Student: How does a small helical binder grip a surface where leucines and aromatic rings lie among lysines and arginines? The greasy groups favor burial, while the charges need water or a partner.

Tutor: That is the problem posed by this target, a DUF2258 domain-containing protein. The structures here are computed rather than measured, and so is each effect, which reflects how a model rates the interface.

Student: The target sequence is: MKETFWESFMPLTQRFKISPTSKGAIFKLKRWFYLNFFTKISAEVKERNKQAWLELSRRLIDEINRRGASDKPARITLEYEKGANNEFTPLRATVELMEIKPLEVFTIELGKEERKVEEKTGEAEILKAQLSQLLKKAQELGISVEELIKRQS

The starting binder, two helices and a tail, is: SELEEAVEELMNELFDLYERAEELFDEFRNIDSEELKEEKKEIYELMMIIESILDKELGFEKFFFQ

The two are predicted to dock like this:
Amino acid sequence: MKETFWESFMPLTQRFKISPTSKGAIFKLKRWFYLNFFTKISAEVKERNKQAWLELSRRLIDEINRRGASDKPARITLEYEKGANNEFTPLRATVELMEIKPLEVFTIELGKEERKVEEKTGEAEILKAQLSQLLKKAQELGISVEELIKRQS
Amino acid sequence: SELEEAVEELMNELFDLYERAEELFDEFRNIDSEELKEEKKEIYELMMIIESILDKELGFEKFFFQ
Repeated sequence: MKETFWESFMPLTQRFKISPTSKGAIFKLKRWFYLNFFTKISAEVKERNKQAWLELSRRLIDEINRRGASDKPARITLEYEKGANNEFTPLRATVELMEIKPLEVFTIELGKEERKVEEKTGEAEILKAQLSQLLKKAQELGISVEELIKRQS
Repeated sequence: SELEEAVEELMNELFDLYERAEELFDEFRNIDSEELKEEKKEIYELMMIIESILDKELGFEKFFFQ
């Protein structure tokens, strides 16, 4: 019983993958928070967890802005506590801001050089088509998205 | 409920789409091609749109990057 209680208050660590931008690093943290501390959580605990998330997010964004680093590659490591009722308490966030530069660039010609570029030029259209399908689902569920699309253009 | 499950599924699909877009953006990072320059910009803008949708639906206040 004491060991179980003690483990409930032990600090936990989540180390995320490197993201191409600090915005993306915070997005990975956001997804992790949503899945672990926001879905299928009682309304009272959900609201507490949301406030803890907003404070964490605000402080991370403030520090990234202060450094002018929103577009820098980054990795976040979060130390936190998980309460017995899935209460989220962030304790420490460590942000590794990086510059990614190639050590060396060399090319091997194998006779099919154009294929790579052509294969990648259509991938944005695929993602846009998938987003359009998800927006239709959102409308069917009663979620308004048209204003958001205009604001992001 | 059935509605709650559908909304959760939609949210997870939006999260997945963002992460796919980010992976593609990362693949383009070191490619020096005029043909991919506009593609990179469009992918980044798509990521921003998806995040705005997620934040609004979850009731997460948006804090501004510089």

What happens with the binder substitutions L14I, R20W, I50R and F64H together?

Tutor: Predicted affinity decreases sharply, so the start remains the baseline, our best design so far. Originally L14 meets target L134, R20 lies against target L127 and hydrogen bonds to Q130, I50 meets target L131, and the F64 backbone bonds to target N65. The variant cannot be placed reliably, so its contacts are unknown. Arginine beside a leucine could be costly, but no single substitution can be blamed.

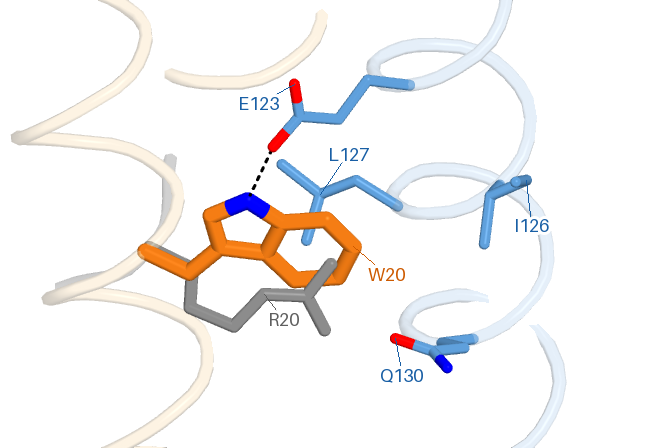
R20W near target E123, I126, L127 and Q130, with the old side chain gray, the new one orange and target residues blue. Dashes in these pictures mark polar contacts in a single prediction; some don't hold up in repeat predictions, and the text doesn't count them.

Student: What about I50V alone, in the second helix?

Tutor: It is predicted to bind better and becomes the baseline. Valine only grazes target L131, which isoleucine rested against, while binder I43 gains contact with target L127. Removing one carbon may let the helix settle more comfortably while keeping this spot nonpolar.

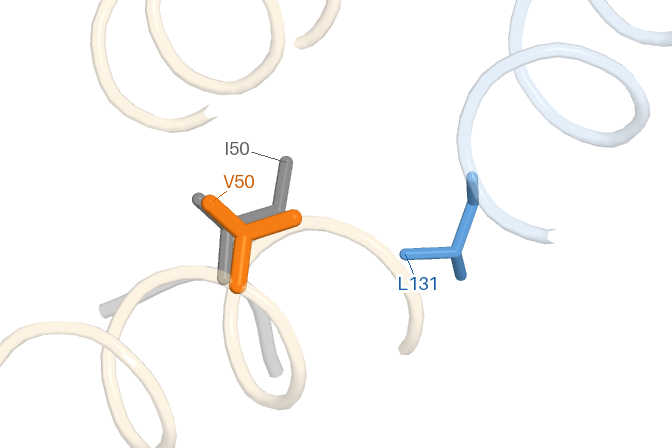
I50V beside target L131.

Student: And D16H, in the first helix?

Tutor: The predicted effect is negative. Aspartate forms a salt bridge with target R31, whereas histidine, usually uncharged, finds no steady partner. Binder R20 also loses its hydrogen bond to target Q130. Losing these polar links plausibly explains the drop.

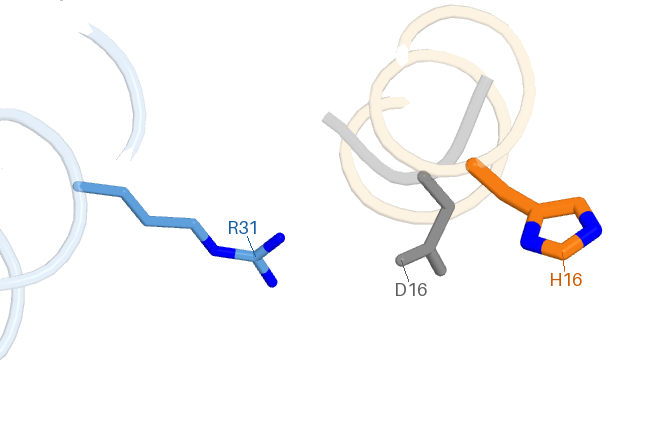
D16H beside target R31.

Student: How do E57K and L58F fare, at the end of the second helix?

Tutor: The pair gives a predicted loss. Lysine keeps glutamate's contact with target I143 and adds L148, a hydrogen bond to the S144 backbone and a salt bridge with E147. Phenylalanine, however, leaves the target's Y34 and F38, where leucine sat, for I143. Leaving that aromatic patch may outweigh the new bonds, though the two effects cannot be separated.

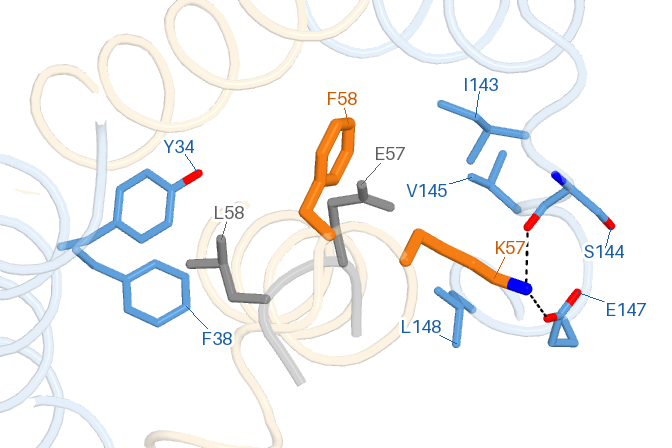
E57K and L58F with target Y34, F38, I143, S144, E147 and L148.

Student: What comes of L14V, E19M, L24I and L54G?

Tutor: A large predicted loss, and the binder shifts position. V14 still meets target L134, and I24 keeps target E123 and L127 but loses A124. M19 trades contact with target F27 and a salt bridge with R31 for contact with K28. G54 hardly reaches target F27, which leucine covered. Glycine also tends to destabilize helices, making it a reasonable suspect among the four.

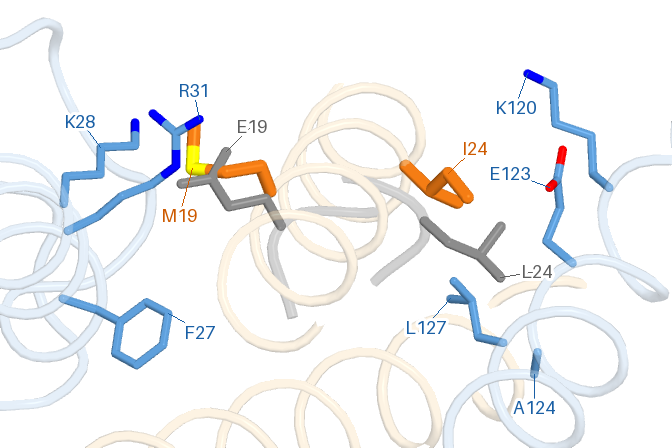
L24I and E19M with target F27, K28, R31, E123, A124 and L127.

Student: What does Y18Q do in the first helix?

Tutor: Predicted affinity decreases. Glutamine still touches target F27, as tyrosine does, but binder E51 loses its contact with that ring. A flexible amide probably covers an aromatic surface less well than tyrosine's broad face.

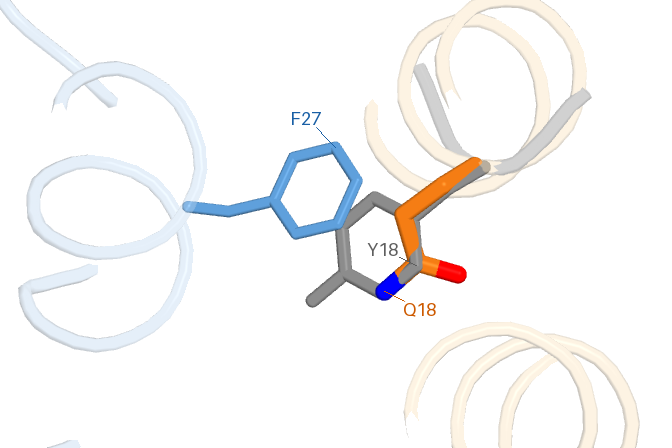
Y18Q beside target F27.

Student: And L54D, in the binder's second helix?

Tutor: That variant is predicted to bind worse. Aspartate gives up leucine's contact with target F27 and pairs with K30 instead. The binder shifts, and its E8 loses a salt bridge with target K40. The new ion pair apparently cannot replace nonpolar cover on the ring.

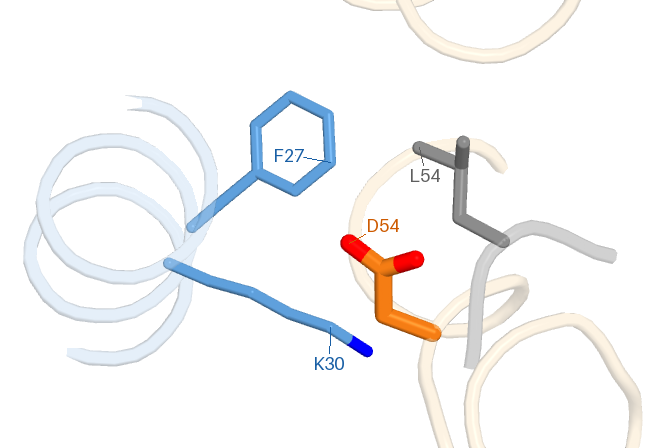
L54D with target F27 and K30.

Student: What about L3K with E51D?

Tutor: Predicted affinity increases, and both join I50V in the baseline. Near the binder's N-terminus, lysine only brushes target L141, just as leucine does. In the second helix, aspartate preserves glutamate's contact with target F27 and salt bridge with K30. The contacts don't explain this gain or show which substitution supplies it.

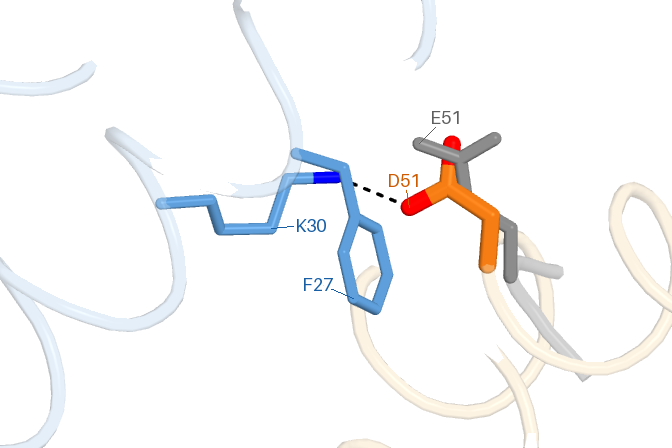
E51D with target F27 and K30.

Student: How does E22Q with D51S compare?

Tutor: It brings a predicted loss. In the first helix, E22 rests on target P20 and pairs with K28, while glutamine instead hydrogen bonds to T21. S51 loses target F27 and scarcely reaches K30. Two salt bridges disappear together, suggesting that these lysines prefer acidic partners, although neither substitution is isolated.

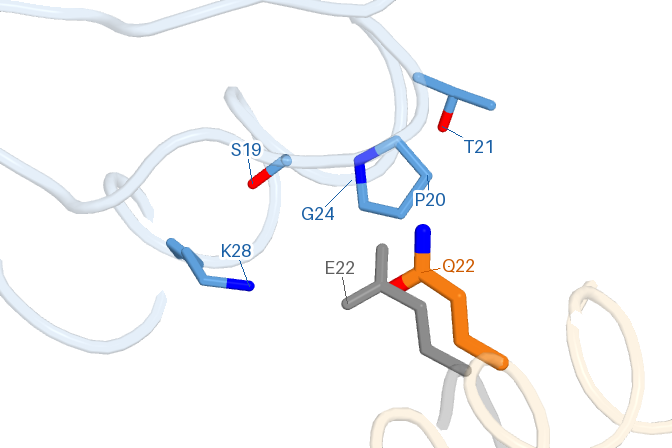
E22Q with target P20, T21 and K28.

Student: And E22F on its own?

Tutor: Here the predicted effect is negative. The ring lies against target P20, T21 and G24, but cannot form the salt bridge with K28. Both variants at this position lack that bridge, so the charge seems more valuable than extra surface.

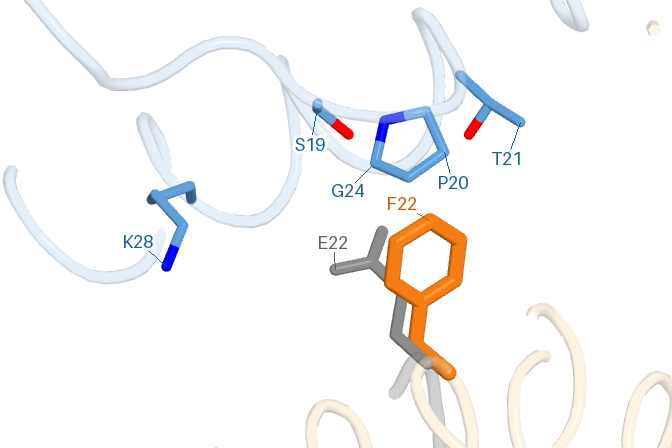
E22F with target P20, T21, G24 and K28.

Student: What happens with Y18F?

Tutor: It is predicted to bind worse. Phenylalanine keeps target F27 and adds K23 and G24, yet farther away binder I31 and L36 lose target K120, and E35 loses V117. Tyrosine has no identified hydrogen bond to the target, so the hydroxyl's role is unclear. Given the glutamine result, ring and hydroxyl together may seat the binder best.

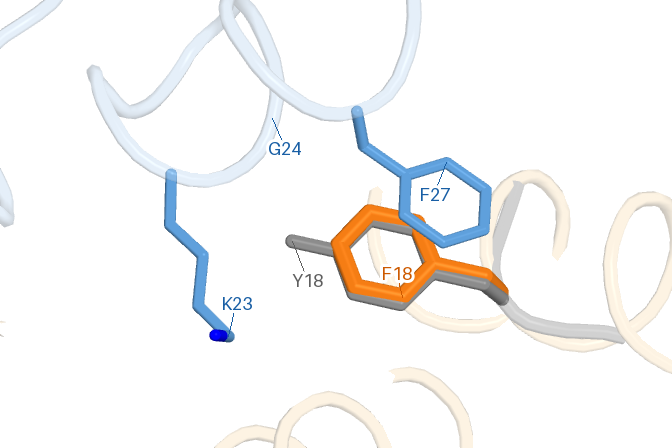
Y18F with target K23, G24 and F27.

Student: And E13D, in the first helix?

Tutor: Predicted affinity is essentially unchanged, so the baseline stays. Both acids touch target L134 and pair with K137. The lysine's flexibility probably accommodates the shorter side chain.

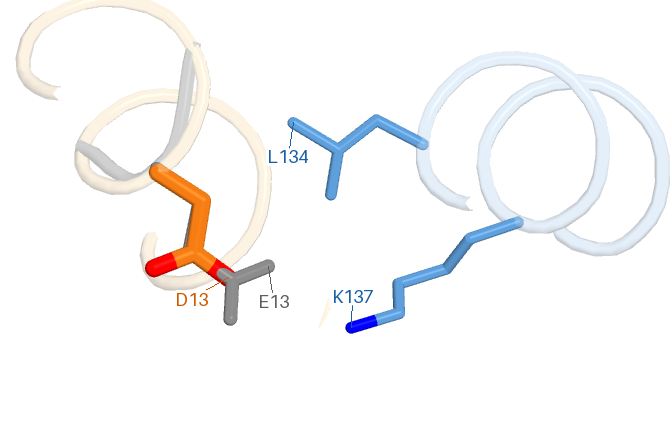
E13D with target L134 and K137.

Student: What do E42D, L54V, L58M and F60I do together?

Tutor: They give a predicted gain, and all four enter the baseline. D42 retains the salt bridge with target K128. V54 keeps target F27 and adds K30. M58 extends leucine's contacts with target Y34 and F38 to K30, F33 and W53. In the tail, I60 withdraws from those last three and F38, keeping target K50 and adding target L54.

Flexible methionine thus takes over the site that F60 occupied and may fit it better, though the credit belongs to the group. Elsewhere, binder E45 gains a salt bridge with target R151, while D16 loses its bridge with R31, which is evidently dispensable in this arrangement.

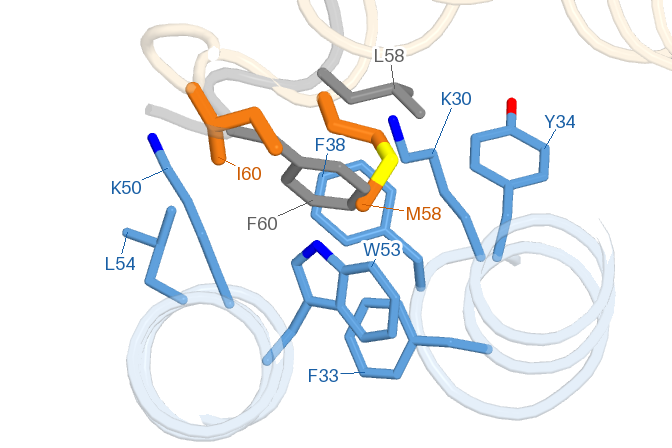
F60I and L58M with target K30, F33, Y34, F38, K50, W53 and L54.

Student: What about D42Y, in the second helix?

Tutor: The predicted effect is neutral, and D42 stays. Tyrosine lies against target K128 without the salt bridge. Perhaps its ring compensates along the lysine's hydrocarbon stem, or the bridge contributes little.

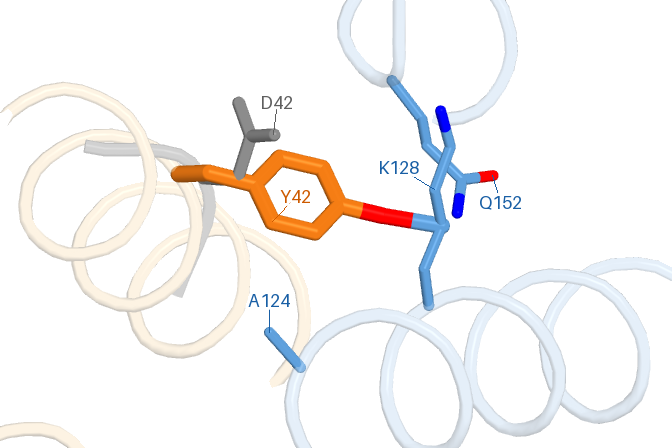
D42Y with target A124, K128 and Q152.

Student: And F64A, in the tail?

Tutor: There is no appreciable change in predicted affinity, and the baseline keeps F64. Its link to target N65 is a backbone hydrogen bond, and alanine has no stable target contact. Neither that bond nor the ring appears essential.

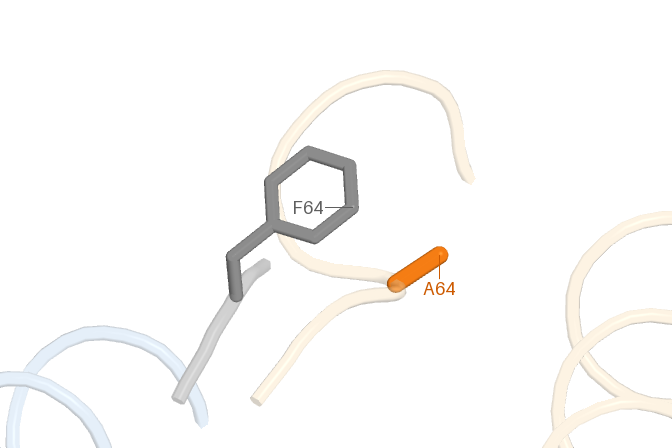
F64A, with the old binder laid onto the new pose and no target residue close enough to draw.

Student: How do K3F, F28W, S33I and K56M fare?

Tutor: The variant is predicted to bind much worse. F3 and, in the loop between the helices, I33 make fuller contact with target L141 and V117, respectively. W28 still meets target K120, and M56 keeps target L148 but loses S144. Meanwhile, binder V7, F15 and E45 lose contact with target L141, L35 and R151, respectively. Added nonpolar bulk may disturb the fit, but these contacts don't clearly explain so large a drop.

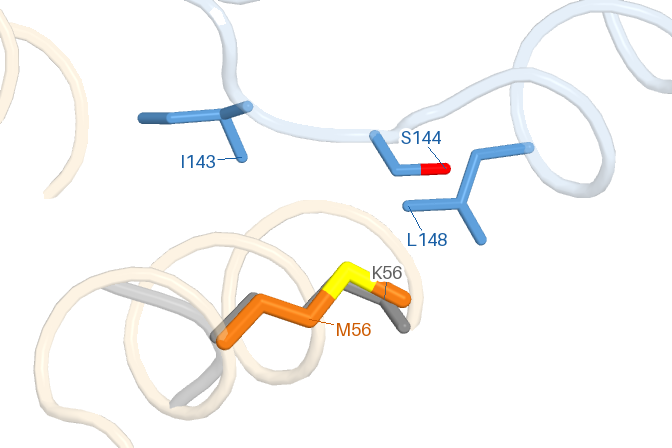
K56M with target I143, S144 and L148.

Student: What does M11D do in the first helix?

Tutor: Predicted affinity decreases. Aspartate still touches target Y34 and even hydrogen bonds to it, while binder V7 loses target L141. Shielding a carboxylate from water beside that ring probably costs more than the bond returns, whereas methionine pays little such penalty.

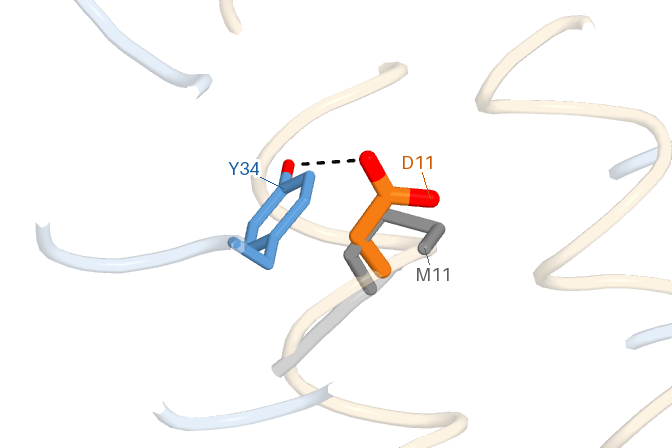
M11D beside target Y34.

Student: Which design comes out best overall?

Tutor: The one carrying L3K, E42D, I50V, E51D, L54V, L58M and F60I. It is predicted to bind far better than the start, with a confidently modelled interface.

Its sequence is: SEKEEAVEELMNELFDLYERAEELFDEFRNIDSEELKEEKKDIYELMMIVDSIVDKEMGIEKFFFQ

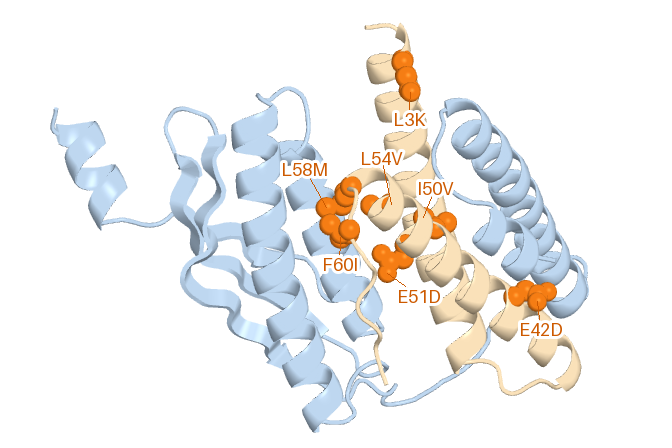
The final complex, with the target pale blue, the binder pale orange and side chains that differ from the start as orange spheres.

Student: So what does this target want from a binder?

Tutor: The predictions favor nonpolar cover over two regions. Around the target's F27, Y34 and F38, the binder uses M11, F15, Y18, V54 and M58, with tyrosine preferred at 18. Along the target's L127, L131, L134 and L141, it uses L10, L14, L17, I43 and L46, with valine preferred over isoleucine at nearby 50. The tail's F63 and F65 also meet target I61, though their importance is untested. Support for V54, M58 and I60 comes only as part of a group.

Around these patches, the predictions favor acids facing the target's lysines, most clearly binder E22 with K28 and, less certainly, D51 with K30. Binder positions 13, 42 and 64 tolerate the replacements tried. The predictions argue against aspartate at 11 or 54, histidine at 16, and adding several bulky nonpolar groups at once. A new salt bridge or hydrogen bond appears to be a poor trade when it disturbs nonpolar contact with the target's aromatic rings.